The target is a bacterial hemerythrin-like domain-containing protein.

Target sequence: MKVEWNKSLETGIGIIDDQHKKLIERIDAFVQAVNNDDIEVIEDTVDYLIGYTIQHFGAEELIMIRNGYAGFKEHRDKHSSFINMVYEAKKSLLNKELTKEQIHHMRDELLSWTVEHIMTYDKIMTEKINKKI

Starting nanobody binder, numbered sequentially along its chain: EVQLLESGGGEVQPGGSLRLSCAASGFTSLTLLMSWYRQAPGKQREWVSHISASGNIYYAESVKGRFTISRDNAKNTLYLQMSSLRAEDTAVYYCARIDYTYYGLTEVWGQGTLVTVKP

Computed backbone of the complex, before any changes:
């Protein structure tokens, strides 16, 4: 299976949408590595995903601050929770005691969280910011 | 492939209640998000509620405290319990899903069910 950009994920703020496309690409690489049972690639793709996610969340938080977005604290708390989740996922992978089923569950959780966050918190944020523009 | 069918719409008095159902059929790989939307005559379609794969629930401010989203995974069915209905809740209600399939992220919509709140 392949994770692709879906137009329903668009927020309407170009720089955020561009970064969401790159985030989806990183998730796709992870999903493909899990589907192919390539442990070395799985570990590499998680590292790339963590690095890009931190950068992307930082960019979103800056946009929220610059626009005085009232939901900033709650949104940032969700970003922190995801970072913790991905770090725990990485630690579990390095443990090498994970079953194939546990790795697949980890994949599904990351994909689900990402889609949920974009469709709820990010769209609410960008909709309110776009109304001021 | 995946088909969504809403039911449970009808006429109700102000202050009344209805329960909408959305049955899914066909092959699914992974459902990431399930949602209710509505479209009143002459207006754009608006979001009502989401429930995520992990069970996190979200409501539009206009329905918070009056509507309850839920699901029954064994029956592959999504529900919307509506209470304290108002005239402005009159709309065609749609269920929707974002699924992860062979073709990537796929959005699927039902045909809708009409809810009319009589003045």
């Amino acid at each position: 299976m392949k994770v692709e950009w879906n137009k329903s994920l668009e927020t309407g703020i170009g720089i955020i949408d561009d970064q969401h496309k790159k985030l989806i690409e990183r998730i796709d690489a992870f999903v493909q590595a899990v589907n192919n049972d390539d442990i070395e690639v799985i570990e590499d793709t998680v590292d790339y995903l963590i690095g890009y996610t931190i950068q992307h969340f930082g960019a979103e938080e800056l946009i929220m601050i610059r626009n005085g977005y009232a939901g900033f604290k709650e949104h940032r708390d969700k970003h922190s929770s995801f970072i913790n989740m991905v770090y725990e996922a990485k630690k579990s992978l390095l443990n090498k005691e994970l079953t194939k089923e546990q790795i697949h569950h980890m994949r599904d959780e990351l994909l689900s969280w990402t889609v949920e966050h974009i469709m709820t918190y990010d769209k609410i944020m960008t909709e309110k910011i776009n109304k001021k523009i | 492939e995946v088909q969504l069918l809403e039911s449970g719409g009808g006429e109700v008095q102000p202050g009344g209640s209805l329960r909408l159902s959305c049955a899914a059929s066909g092959f699914t790989s992974l459902t990431l998000l399930m949602s209710w939307y509505r479209q009143a005559p002459g207006k754009q379609r608006e979001w009502v509620s989401h429930i995520s794969a992990s069970g996190n629930i979200y409501y539009a401010e206009s329905v918070k405290g009056r509507f309850t989203i839920s699901r029954d995974n064994a029956k592959n069915t999504l529900y919307l319990q509506m209470s304290s209905l108002r005239a402005e809740d009159t709309a065609v209600y749609y269920c929707a899903r974002i699924d992860y399939t062979y073709y990537g992220l796929t959005e699927v919509w039902g045909q809708g069910t009409l809810v009319t709140v009589k003045p």

All structures and outcomes described here are computed, and none has been measured in an experiment.

## Trial 1

The binder's Ala53, in CDR2, grazes target Ser112, while Ile98, in CDR3, rests against target Val115 and Met119. What do A53G and I98Y do together?

The variant is predicted to bind better and becomes the incumbent, the design on which further substitutions are made. Gly53 has no lasting contact, and Tyr98 keeps Met119. Binder Trp47 gains target Ile124, while binder Leu32 loses target Leu111. The nanobody may sit a little differently, but neither substitution can be credited alone.

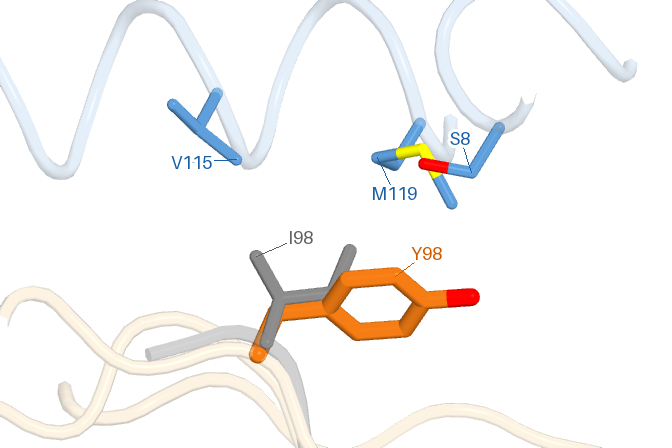
I98Y beside target Ser8, Val115 and Met119, with the old side chain gray, the new one orange and target residues blue. These views use one predicted model apiece and draw its polar contacts as dashes; the discussion ignores those that don't recur across predictions.

## Trial 2

Binder Leu30, in CDR1, touches target Asp108, and binder Glu107, in CDR3, brushes target Ser8. How do L30R and E107A fare?

Computed binding goes down sharply. The variant cannot be placed reliably on the target, so there are no new contacts to explain the loss.

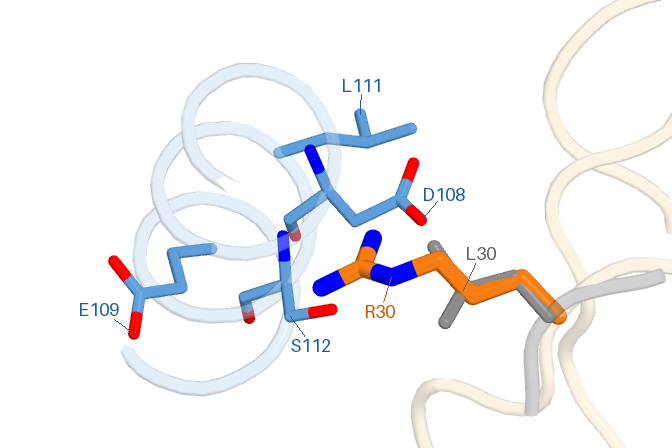
L30R overlaid on the incumbent's pose, near target Asp108, Glu109, Leu111 and Ser112.

## Trial 3

In the binder's CDR3, Tyr98 contacts target Met119, while Leu105 touches target Val115 and shares a backbone hydrogen bond with target Lys2. What follows from Y98R and L105I?

The pair comes out behind in the prediction. Arg98 keeps Met119, and both it and binder Glu107 hydrogen-bond to target Ser8. Ile105 shifts to target Val3, and binder Tyr100 loses its hydrogen bond to the backbone of target Met1. The new polar contacts apparently fail to make up for those lost.

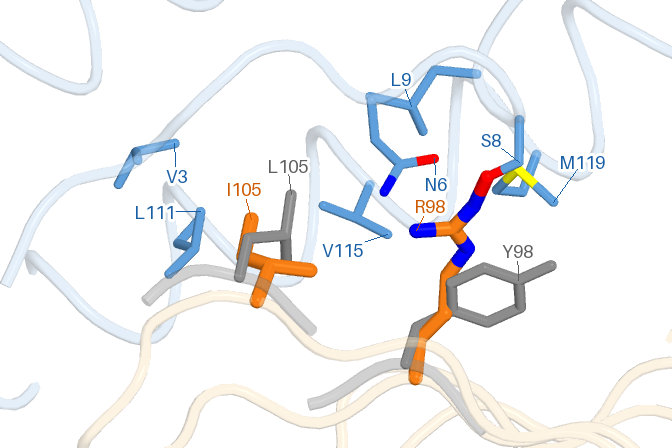
L105I and Y98R among target Val3, Ser8, Val115 and Met119.

## Trial 4

Binder Leu30 lies against target Asp108. What is the effect of L30Y alone?

The variant is predicted to bind far more weakly. Tyr30 still touches Asp108 and adds a hydrogen bond to its backbone, but binder Tyr100 loses its bond to target Met1. The larger ring may nudge the binder out of position, gaining one bond at the expense of another.

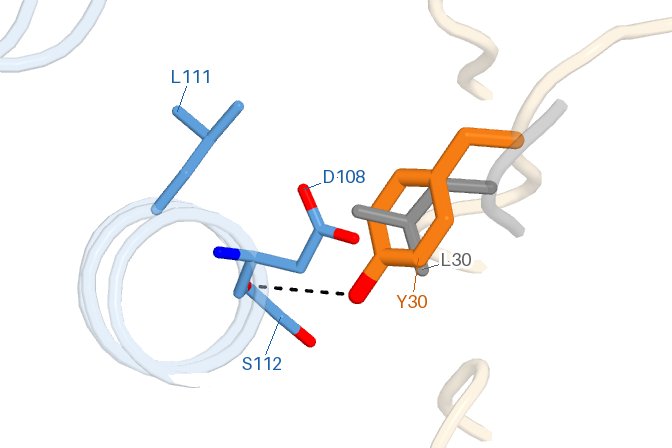
L30Y with target Asp108, Leu111 and Ser112.

## Trial 5

Binder Tyr58, in CDR2, hydrogen-bonds to target Glu116 and nestles against it, Thr120 and Tyr121. What happens with Y58H?

The calculation strongly disfavors it and yields no dependable placement. Histidine is shorter and lacks tyrosine's hydroxyl, so it probably cannot reach Glu116, a bond on which this incumbent may rely.

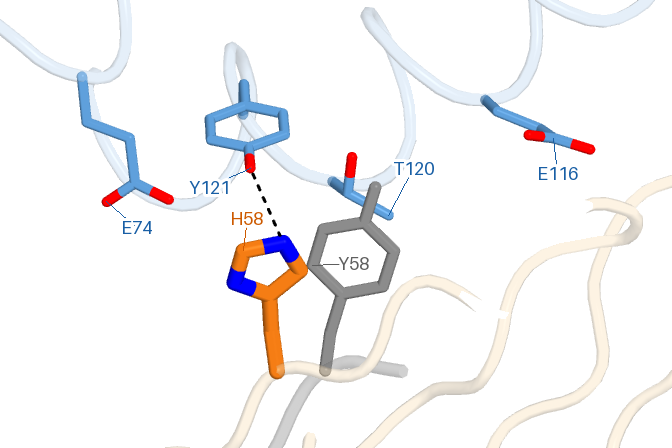
Y58H near target Glu116, Thr120 and Tyr121.

## Trial 6

Binder Leu32, in CDR1, touches target Ser112 and Val115, and Thr101, in CDR3, skims target Met1. Binder Tyr58 engages target Glu116, Thr120 and Tyr121, while binder Leu105 meets target Lys2 and Val115. How do L32Y, Y58H, T101F and L105N perform together?

This design is predicted to bind much worse, and its position on the target is uncertain. Y58H was already costly in the same incumbent, but the effects of the other substitutions cannot be separated.

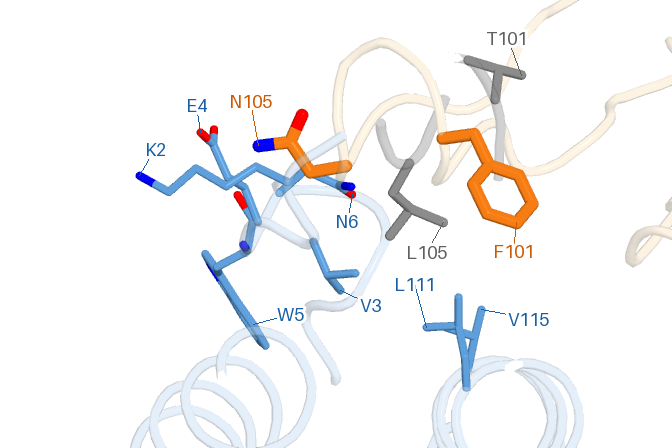
L105N and T101F superimposed on the incumbent's pose, near target Lys2, Val3, Asn6 and Val115.

## Trial 7

Binder Leu33, in CDR1, contacts target Met119. Binder Tyr100, in CDR3, lies against target Met1, Val3 and Leu111, hydrogen-bonding to the Met1 backbone and to target Asn35. Where do L33V and Y100F lead?

Computed binding falls steeply, and no trustworthy complex emerges. Both substitutions look conservative, yet valine has less reach and phenylalanine has no hydroxyl for hydrogen bonding. Either loss could be responsible.

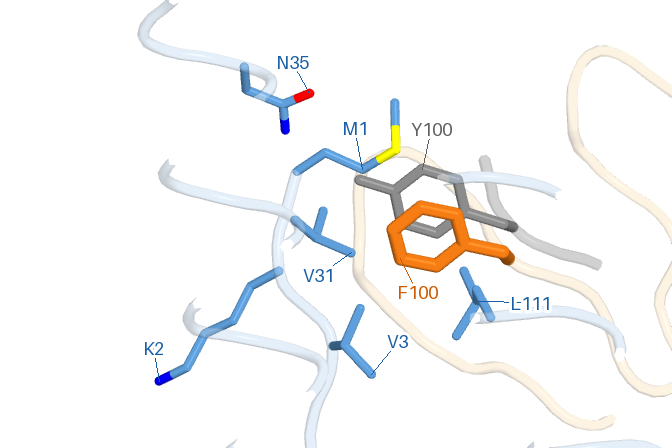
Y100F among target Met1, Val3, Asn35 and Leu111.

## Trial 8

Binder Leu33 meets target Met119, and binder Leu105 meets target Lys2 and Val115. What if both become aromatic, through L33Y and L105F?

The variant comes out far behind in the prediction, with no reliable placement. The rings may be too bulky for spaces that accommodate leucine, although neither is tested alone.

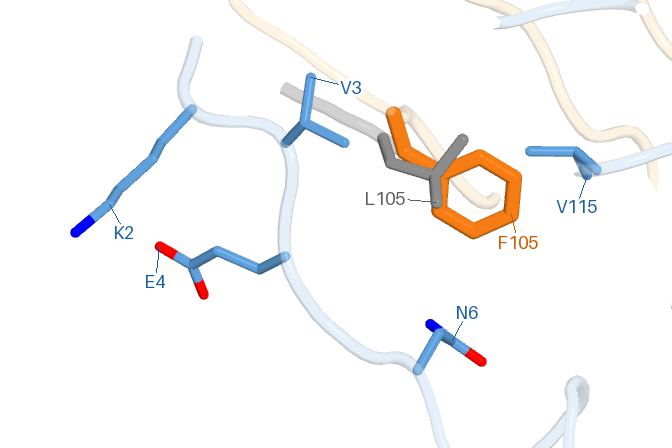
L105F beside target Lys2, Val3, Asn6 and Val115.

## Trial 9

In the binder's CDR2, Asn56 and Tyr58 both hydrogen-bond to target Glu116, and Tyr58 also covers target Thr120 and Tyr121. What comes of N56K and Y58N?

The pair is heavily disfavored by the calculation, which leaves the binding arrangement unresolved. Lysine could in principle pair with glutamate, but that possibility seems not to compensate for replacing both hydrogen-bond donors and removing the ring.

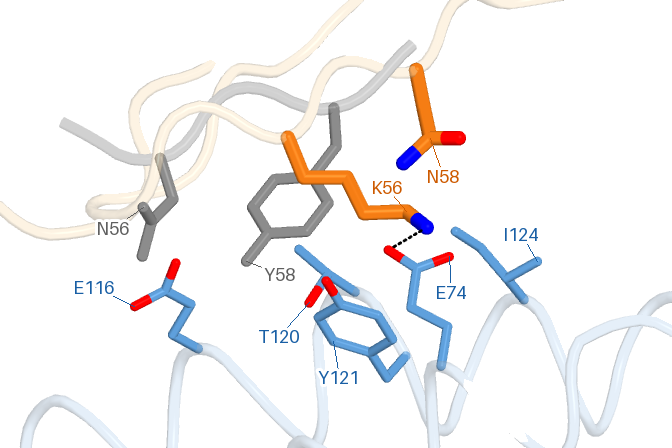
Y58N and N56K near target Glu116, Thr120, Tyr121 and Ile124.

## Trial 10

Binder Leu30 touches target Asp108, while Ser52, in CDR2, hydrogen-bonds to target Glu116. How does the design respond to L30R and S52Y?

It is predicted to bind much more weakly. Arg30 forms a salt bridge with Asp108 but also approaches the positive charge of target Arg107. Tyr52 still touches Glu116 but hydrogen-bonds to target Thr120 instead. Binder His50 and Leu105 lose their contacts with target Thr120 and Val115, respectively, and binder Tyr100 loses its bond to target Met1. Charge repulsion and crowding by the ring may both contribute.

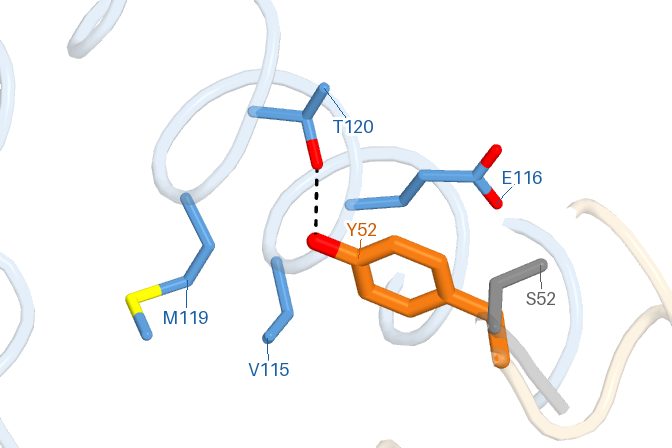
S52Y with target Val115, Glu116, Met119 and Thr120.

## Trial 11

Binder Ser52 bonds to target Glu116, and binder Tyr98 leans on target Met119. What results from S52G and Y98A?

Computed binding drops a long way, and the variant has no clear position on the target. Losing the serine's hydroxyl, the tyrosine's broad surface or both is a plausible cause.

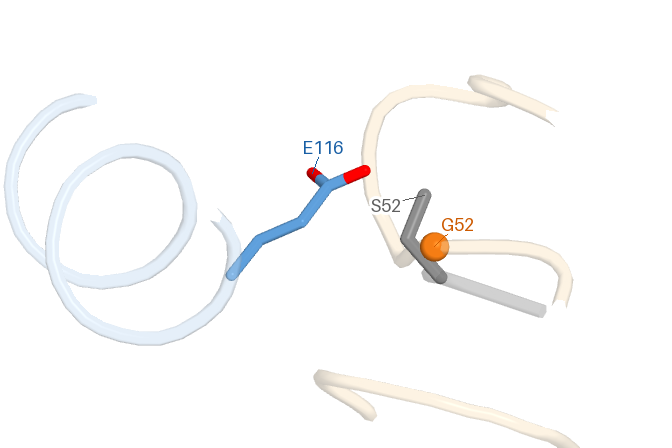
S52G beside target Glu116.

## Trial 12

Binder Tyr102, in CDR3, rests on target Met1. What does Y102D do?

It is favored by the calculation and joins the incumbent. Asp102 makes only glancing contact with Met1, so the contacts do not explain the gain. A negative charge might suit the nearby amino terminus of the target, but no salt bridge appears.

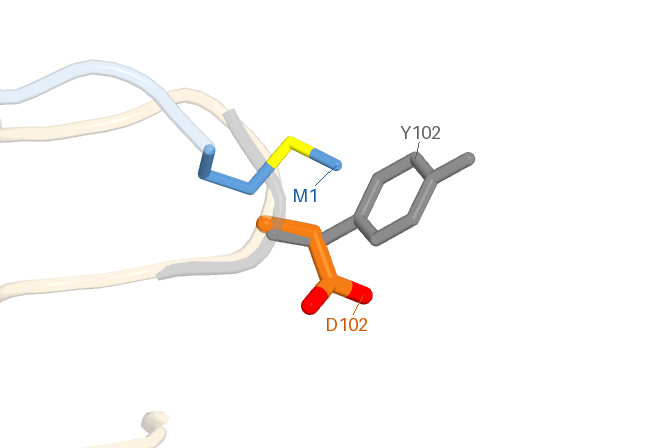
Y102D beside target Met1.

## Trial 13

Binder Tyr100 now touches target Met1, Val3, Val31 and Leu111, with hydrogen bonds to the Met1 backbone and target Asn35. Its neighbor Thr101 grazes Met1. How do Y100L and T101S compare with the incumbent?

The variant is predicted to bind far worse. Leu100 retains only Met1 and Leu111 and makes neither hydrogen bond, while binder Leu105 loses target Val3. Ser101 grazes Met1 as threonine did, which makes the missing tyrosine the likelier cause, though it is not isolated.

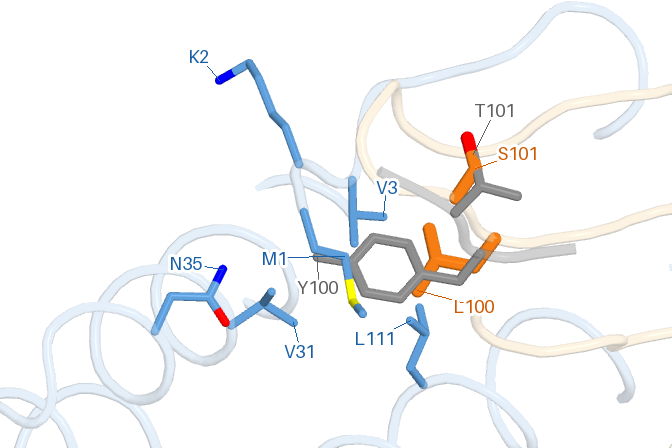
Y100L and T101S among target Met1, Val3, Val31, Asn35 and Leu111.

## Trial 14

In this incumbent, binder Leu105 sits against target Val3 and Val115. What is the outcome of L105N?

Computed binding goes down greatly, and the complex cannot be modelled with confidence. Asparagine is close to leucine in size, but its polar amide is probably a poor partner for the two hydrophobic valines.

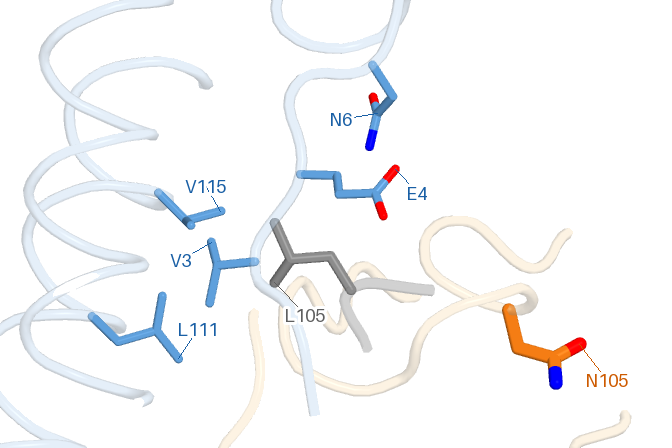
L105N overlaid on the incumbent's pose, near target Val3, Asn6, Leu111 and Val115.

## Trial 15

In the binder's CDR1, Ser29 and Thr31 have no consistent contacts, and Leu32 touches target Ser112 and Val115. Binder Tyr58 bonds to target Glu116 and covers Thr120 and Tyr121. What do S29H, T31V, L32F and Y58H do together?

The variant is predicted to bind more tightly and becomes the incumbent. His29 reaches target Met1, Val31 brushes Glu116, and Phe32 spans target Leu111, Ser112, Val115 and Glu116. Binder Leu30 also gains Leu111. His58 gives up Glu116 and lies against target Tyr121 and Ile124.

Binder Asn56 loses its bond to Glu116 too, but the backbones of binder Gly53 and Ser54 now hydrogen-bond to it. Binder Trp47 loses Ile124, and binder Leu105 loses Val115. The replacement bonds and broader CDR1 contact may explain why Y58H is tolerated here, though no single substitution can take the credit.

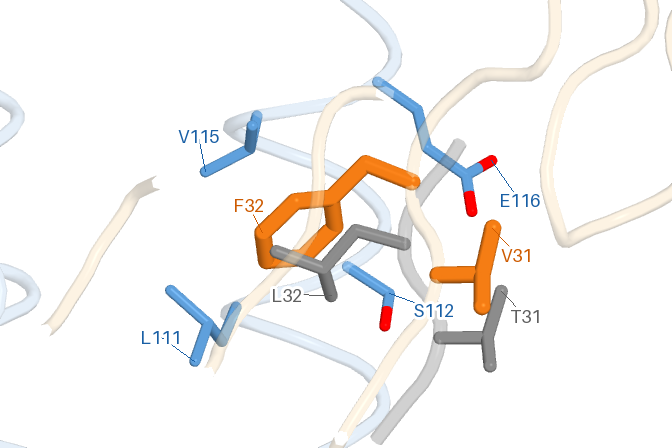
L32F and T31V with target Leu111, Ser112, Val115 and Glu116.

## What this target wants from a binder

The best design carries S29H, T31V, L32F, A53G, Y58H, I98Y and Y102D. Its interface is modelled with confidence, and it is predicted to bind far better than the starting nanobody.

Final sequence: EVQLLESGGGEVQPGGSLRLSCAASGFTHLVFLMSWYRQAPGKQREWVSHISGSGNIHYAESVKGRFTISRDNAKNTLYLQMSSLRAEDTAVYYCARYDYTDYGLTEVWGQGTLVTVKP

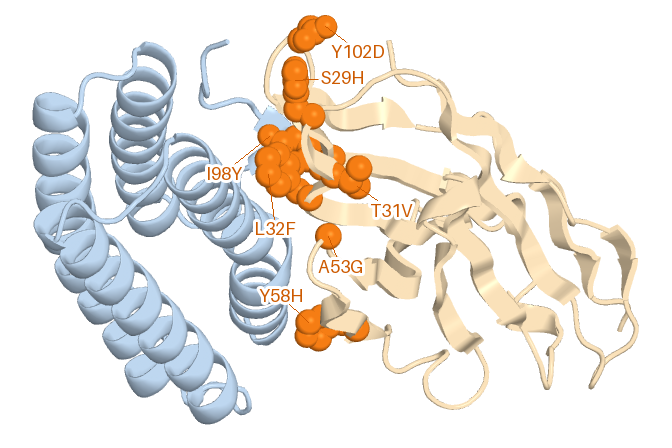
The whole final complex, with the target pale blue, the binder pale orange and side chains that differ from the start as orange spheres.

The predictions favor hydrophobic cover for target Val3, Leu111, Val115 and Met119, supplied by binder Leu30, Phe32, Leu33, Tyr98 and Leu105. They also favor keeping binder Tyr100, which combines ring contact with a hydrogen bond to the target's Met1 backbone. At the polar edge of the final model, binder Tyr98 and Glu107 hydrogen-bond to target Asn6 and Ser8, respectively.

Target Glu116 appears to want several hydrogen-bond donors from CDR2. A small Ser52 supplies one, supported either by Asn56 and Tyr58 or by Gly53 and Ser54. Every favored design keeps a ring at binder position 58, against target Tyr121.

The calculation disfavors tyrosine at binder position 30, asparagine at 105, and removing donors to Glu116 without replacing them. Combinations that put arginine at binder position 30, resize Leu33 or Ser52, or replace Tyr100 also come out far behind. An added hydrogen bond or salt bridge is no guarantee of better predicted binding when existing contacts are lost along with it.